Editing a nanobody against a Rhizoctonia solani DRBM domain-containing protein

The target is a DRBM domain-containing protein from Rhizoctonia solani.

Target sequence: MPLSPIFTRVYTPERNSEYKDQLQIWCDRMKIGHIGFRTIKTEYRDDYGHVLFQAVPIFPHIIYIDRSGRGQYNNDALVELTDSSVVGWATSKRQAEETAAALLLTSRWYCPSTGL

Starting nanobody, numbered sequentially along the chain: QVQLQESGGGLVQAGESLRLSCAASGGTSFGYYAGWFRQAPGKEREFVASINVFGDPSYAMDFVKGRFTISRDNSKNTLYLQMNSLKPEDTAVYYCAAGYRPLSSTRPEYYDYWGQGTQVTVSS

Backbone model:
């Protein structure tokens, strides 16, 4: 079976893959600590009445990202990402974090992975 | 803020195909849902298709699913709608949209950002 594509350009996660695991691999390749999440049960519900959980990534401060997609990150200065395009929402804590990881991995802004 | 720009509309004959594109710019992505809606003159904007961040598509009405295919290319930050076997009743302005929470993908009020639209006209 082919391996999941991990990073030559903007990452595109494979369906049904563990996105948090793929994010950890990205972190290892960037030589930064693994991304965490602050995940809470909210008062919001989906259209079926299920409670929504919100997962906010805890991400190193970005010093820069160059035009080739190489980034430098301050692993000692972690920030909560409130950018709604990378905040995960789902009906469970686990799925909210999976969603946030998928959003991060497809973001050109946070987890760029252009070819070396 | 994401900015969405549709392209690929135009005039075609019934039975022909057309591919719409929607480019997202402004330093971010489509978020959880990327969707296509359409609006014919004098009608409400209606759901056509959506795709979530995991690549799972949803389609309006069964015969639309059989003729239309939605896809997204995260490397180009672009959403596509392939429309085959076009009919005069497909004539409308087509809009792309981005929604950041996993709420209903078929309701326009749950999408946060919208393109300006591209006209598709299908003559008999």
């Amino acid at each position: 079976m082919p391996l999941s594509p991990i990073f030559t350009r903007v990452y595109t996660p494979e369906r049904n893959s563990e996105y948090k695991d793929q994010l950890q691999i990205w972190c290892d390749r960037m030589k930064i600590g693994h991304i965490g999440f602050r995940t809470i049960k909210t008062e919001y519900r989906d259209d079926y009445g299920h409670v929504l959980f919100q997962a906010v990534p805890i991400f190193p401060h970005i010093i820069y990202i160059d035009r080739s997609g190489r980034g430098q990150y301050n692993n000692d200065a972690l920030v909560e990402l409130t950018d709604s395009s990378v905040v995960g929402w789902a009906t469970s804590k686990r799925q909210a974090e999976e969603t946030a990881a998928a959003l991060l991995l497809t973001s050109r802004w946070y987890c760029p992975s252009t070819g070396l | 803020q994401v900015q969405l720009q549709e392209s690929g509309g135009g005039l075609v004959q019934a039975g022909e195909s057309l591919r719409l594109s929607c480019a997202a710019s402004g330093g971010t992505s489509f978020g959880y849902y990327a969707g296509w809606f359409r609006q014919a003159p004098g009608k409400e904007r209606e759901f056509v298709a959506s795709i979530n961040v995991f690549g799972d598509p949803s389609y309006a009405m069964d015969f639309v699913k059989g003729r239309f295919t939605i896809s997204r290319d995260n490397s180009k930050n672009t959403l596509y709608l392939q429309m085959n076997s076009l009919k005069p009743e497909d004539t409308a302005v087509y809009y792309c949209a981005a929604g950041y929470r996993p709420l209903s993908s078929t309701r326009p009020e749950y999408y946060d950002y919208w393109g300006q639209g591209t006209q598709v006209t299908v003559s008999s």

All structures and binding changes here are computed by a model, not measured.

Trial 1 combines G31F in the binder's CDR1 with Y100A in CDR3. G31 only grazes target S85 and L103, while Y100 rests against target S84 and S85. Predicted binding is greatly reduced, and the model finds no reliable placement for the variant. Added bulk at 31 or lost contact at 100 could be responsible.

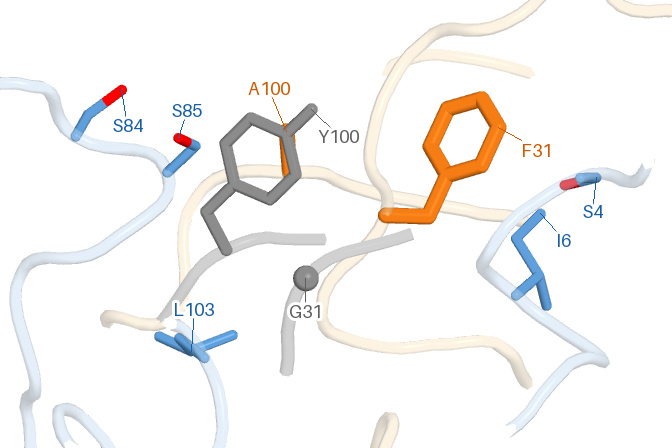
G31F and Y100A near target S84, S85 and L103, with old side chains in gray, new ones in orange and target residues in blue. Here and below, any dashes link polar atoms that lie close in one sampled model; the text follows the consensus of the predictions, so the two can differ.

Trial 2 pairs V53P in CDR2 with Y110W in CDR3. V53 sits against A102 and L103 of a target helix, and Y110 hydrogen-bonds to and lies against target D47. The calculation strongly disfavors the pair and gives no dependable pose. Proline may distort CDR2, and tryptophan lacks tyrosine's hydroxyl, but the two effects cannot be separated.

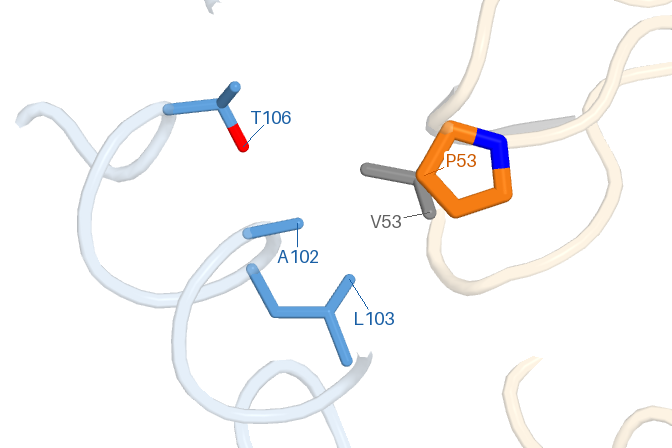
V53P, laid onto the earlier design's pose, beside target A102, L103 and T106.

Trial 3 makes the single edit V53I, adding a carbon to the side chain that meets target A102 and L103. The modelled interaction gets weaker, and the docking becomes uncertain. Since isoleucine is also nonpolar and branched, the likely problem is a lack of room against the helix.

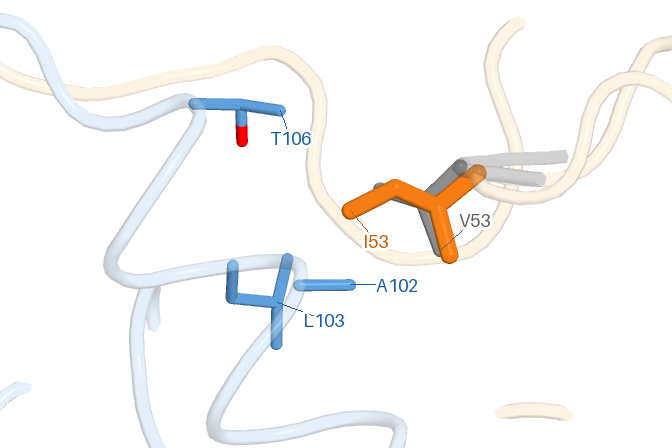
V53I beside target A102, L103 and T106.

Trial 4 is Y100D, replacing the ring that lies on target S84 and S85 with a short acid. The predicted effect is strongly negative, with no well-defined complex. Aspartate may be too short to keep the contact, and its charge may suit a loop carrying target D83 poorly.

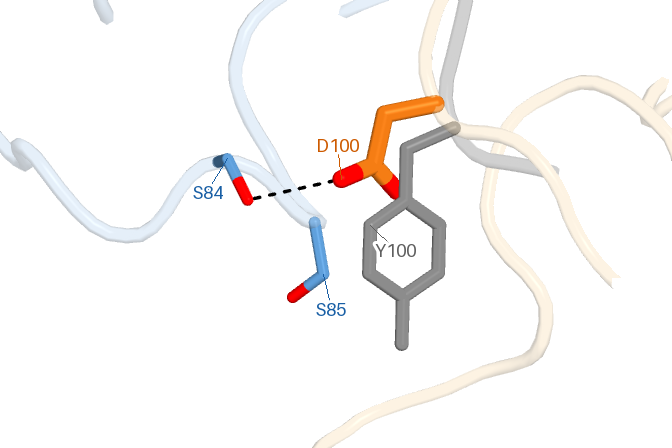
Y100D with target S84 and S85.

Trial 5 tests D56Y in CDR2, where the aspartate forms a salt bridge with target R15. Predicted binding is reduced, and the model cannot place the binder with confidence. A neutral tyrosine cannot keep the charge pair, which may explain the drop, though its bulk could also matter.

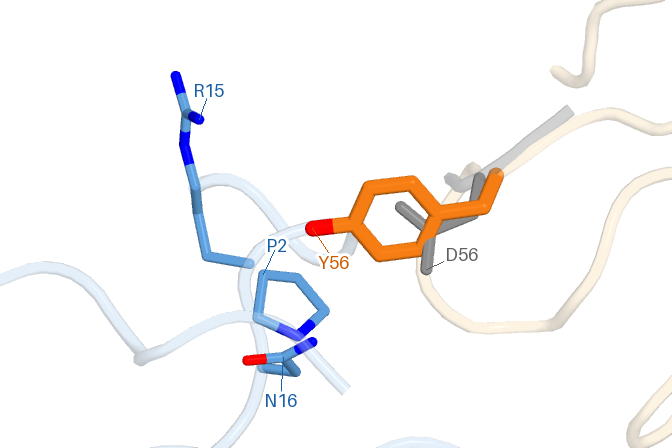
D56Y near target P2, R15 and N16.

Trial 6 introduces G55Y at a CDR2 glycine with no lasting target contact. The modelled interaction gets much weaker and no trustworthy pose emerges. Glycine permits backbone angles that other residues resist, so the loop may need it to position neighboring F54 against target Y19, T99 and A102.

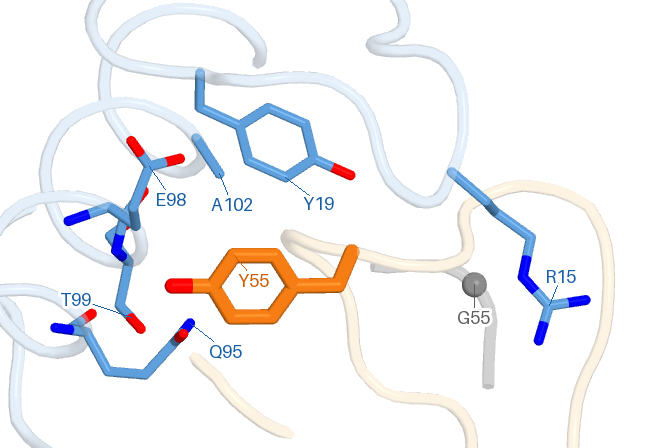
G55Y, laid onto the earlier design's pose, near target R15, Y19, Q95 and T99.

Trial 7 is Y100R, exchanging the tyrosine on target S84 and S85 for a long, basic side chain. Predicted binding is greatly improved, and this becomes the best design so far. R100 still lies against both serines and adds a hydrogen bond to S84, while binder S29 gains one to target S85. Arginine's reach and hydrogen-bond donors probably suit this polar loop, and its charge may complement nearby target D83.

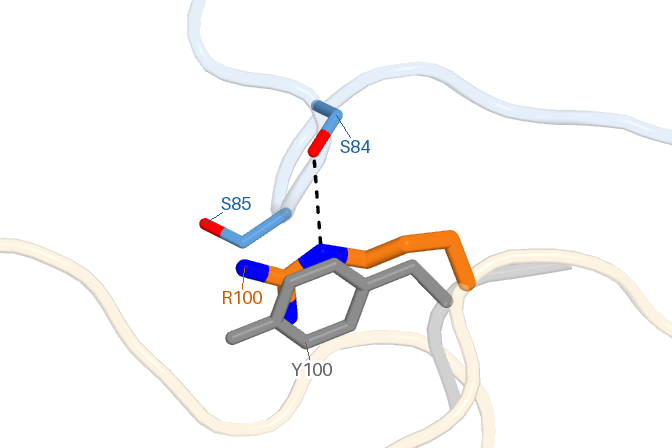
Y100R with target S84 and S85.

Trial 8 applies V53L and R100Y to that design, changing the valine on target A102 and L103 and the arginine bonded to target S84. The pair is heavily disfavored by the calculation, and its binding mode is unresolved. Returning to tyrosine undoes the previous gain and could alone explain a large drop. Leucine may also crowd the helix.

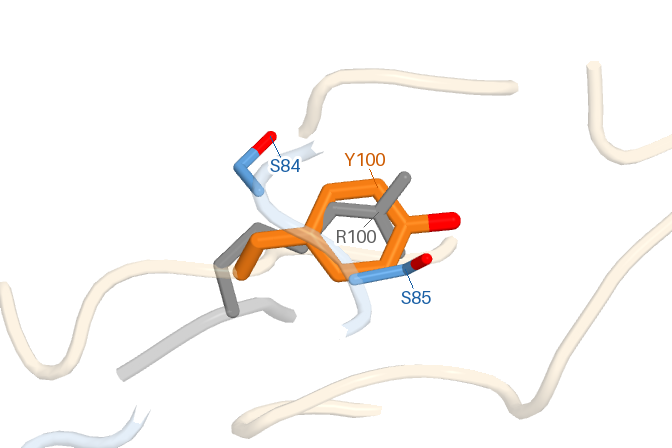
R100Y with target S84 and S85.

Trial 9 changes adjacent CDR3 residues with R100K and R101L. R100 contacts target S84 and S85, and R101 lies against W89 on a target strand. Predicted binding is sharply reduced, without a credible pose. Lysine keeps the charge but not arginine's flat, multi-donor tip, while leucine gives up a possible cation–aromatic interaction with W89. Either loss could be the cause.

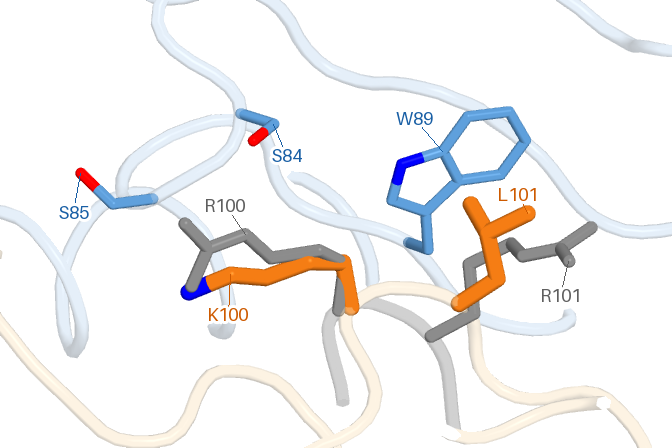
R100K and R101L with target S84, S85 and W89.

Trial 10 makes G27Q and T28Q in CDR1. G27 just brushes target D83 and W109, and T28 at this stage hydrogen-bonds to target D83 and S85. The predicted effect is positive, so both edits join R100 in the best design so far. Q27 now rests on W109, Q28 lies against and hydrogen-bonds to D83, and the backbone of binder S29 bonds to target S85. The longer polar side chains seem to extend the contact surface, although neither edit can be credited alone.

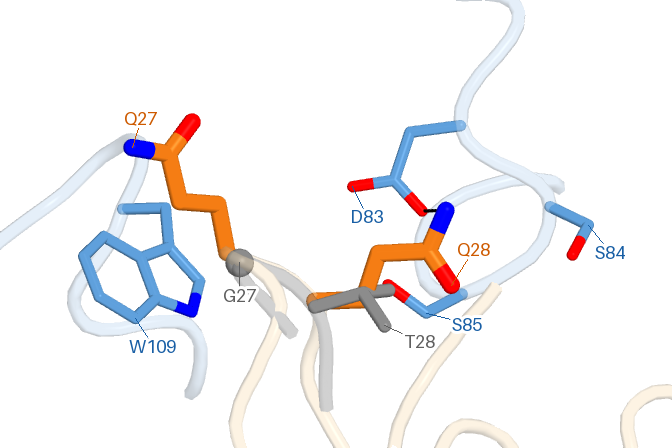
G27Q and T28Q with target D83, S84, S85 and W109.

Trial 11 combines Q27I, at the glutamine on target W109, with P102L, at a CDR3 proline pressed against target W89. The modelled interaction gets far weaker, and the model settles on no clear arrangement. Losing proline's rigid ring may unsettle CDR3, but a poor fit of isoleucine at 27 is also possible.

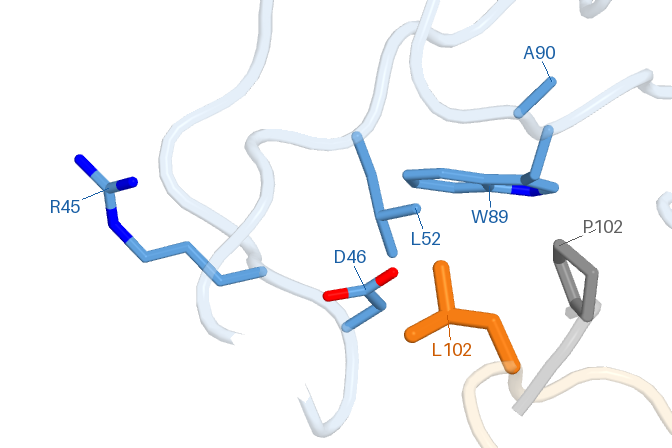
P102L, laid onto the earlier design's pose, near target D46, L52, W89 and A90.

Trial 12 tries P102A alone, removing the ring that meets target W89. The calculation disfavors it by a wide margin. A102 of the binder hardly reaches W89, and although binder L103 picks up target L52, other contacts disappear: binder V53 leaves target A102, F54 leaves target T99, and N74 leaves target L116. These distant losses suggest that the proline helps set how the whole nanobody sits.

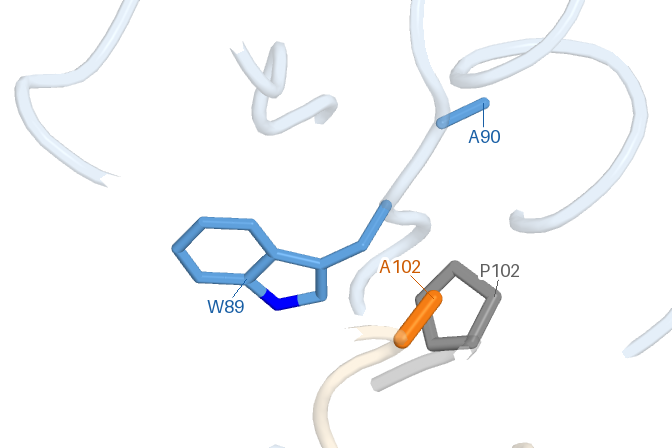
P102A beside target W89 and A90.

Trial 13 is L103H in the binder's CDR3, where the leucine lies against target D46. Predicted binding is reduced. The histidine only skims target R45, D46 and D47. Despite the charged surroundings, leucine's close fit appears more useful than a polar ring that forms no steady bond.

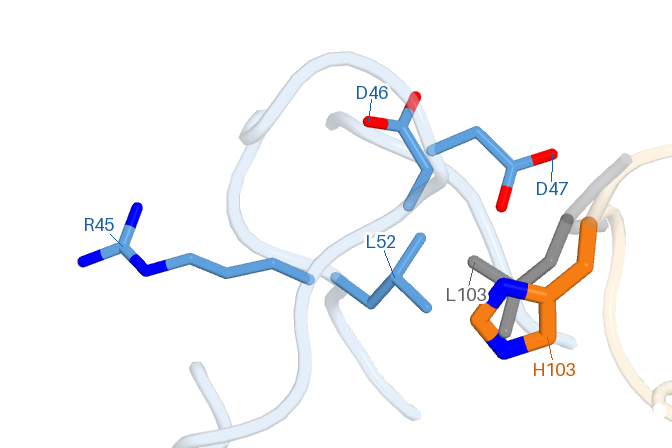
L103H near target R45, D46, D47 and L52.

Trial 14 makes R100V, at the arginine that covers target S84 and S85 and bonds to S84. The predicted effect is large and negative, and the pose is uncertain. Valine is short and has no side-chain donor, consistent with this site favoring both reach and hydrogen bonding.

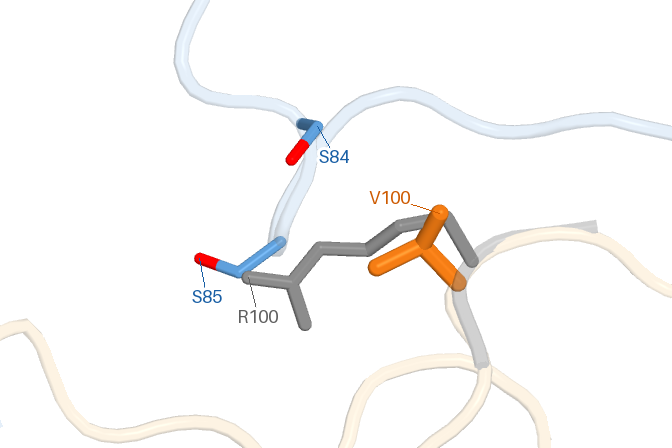
R100V with target S84 and S85.

Trial 15 tests P57T, at a CDR2 proline that makes no consistent target contact. The modelled interaction gets stronger, and T57 is kept in the best design so far. The threonine makes no steady contact either, so the contacts do not explain the gain. A change in loop flexibility is one possibility.

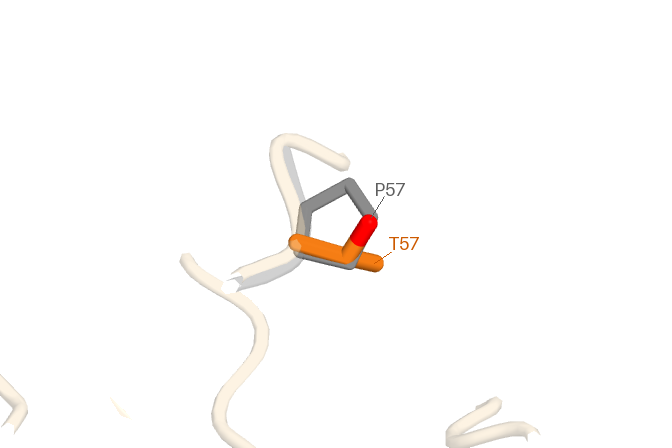
P57T, with no target residue close enough to be drawn.

Trial 16 is G55Q, at the CDR2 glycine that has no persistent contact with the target. Predicted binding is greatly reduced, with no convincing docked structure. Tyrosine and glutamine differ chemically yet fare alike here, which points to a need for glycine's small size or backbone freedom.

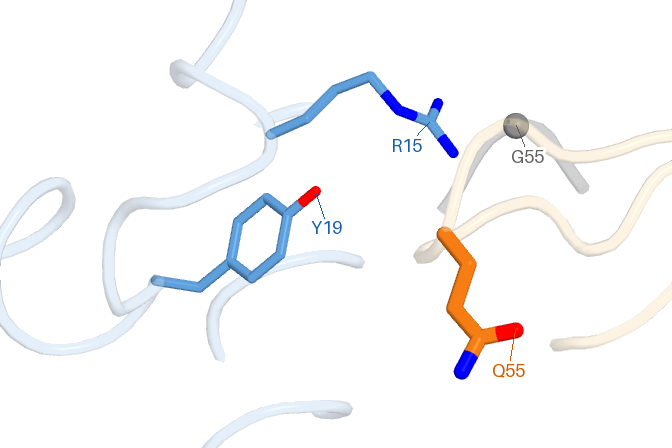
G55Q, laid onto the earlier design's pose, near target R15 and Y19.

The best design overall comes from trial 15 and carries G27Q, T28Q, P57T and Y100R. Its predicted binding is greatly improved over the start, and its modelled interface is confident.

Final sequence: QVQLQESGGGLVQAGESLRLSCAASGQQSFGYYAGWFRQAPGKEREFVASINVFGDTSYAMDFVKGRFTISRDNSKNTLYLQMNSLKPEDTAVYYCAAGRRPLSSTRPEYYDYWGQGTQVTVSS

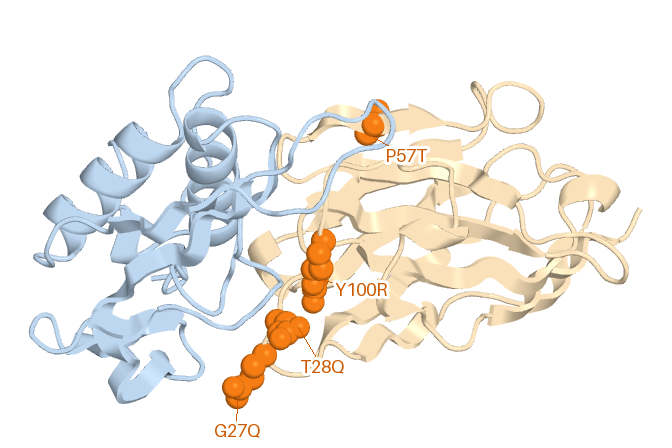
The final complex, with the target in pale blue, the binder in pale orange and side chains that differ from the start as orange spheres.

For this target, the predictions favor long, polar side chains around its D83–S85 loop. Binder R100 bonds to S84 and is preferred over tyrosine, aspartate and valine. Binder Q27 and Q28, favored as a pair, meet target W109 and D83, while binder S29 bonds to target S85 and S107.

Along the target helix, the modelled contacts are largely nonpolar: binder V53 on A102 and L103, F54 on Y19, T99 and A102, Y32 on T99, and N74 on T106. Valine is preferred to the larger isoleucine at 53. The other three were never varied, so their importance is inferred from contacts alone. In CDR3, binder R101 and P102 cover target W89, L103 meets target D46, and Y110 bonds to target D47, although R101 and Y110 were changed only alongside other edits.

The calculations argue against replacing binder P102, putting histidine at 103, trading D56 for tyrosine, or adding a sizeable side chain at 55. Positions without steady target contact also deserve attention, since the predictions favor keeping glycine at 55 and exchanging proline for threonine at 57.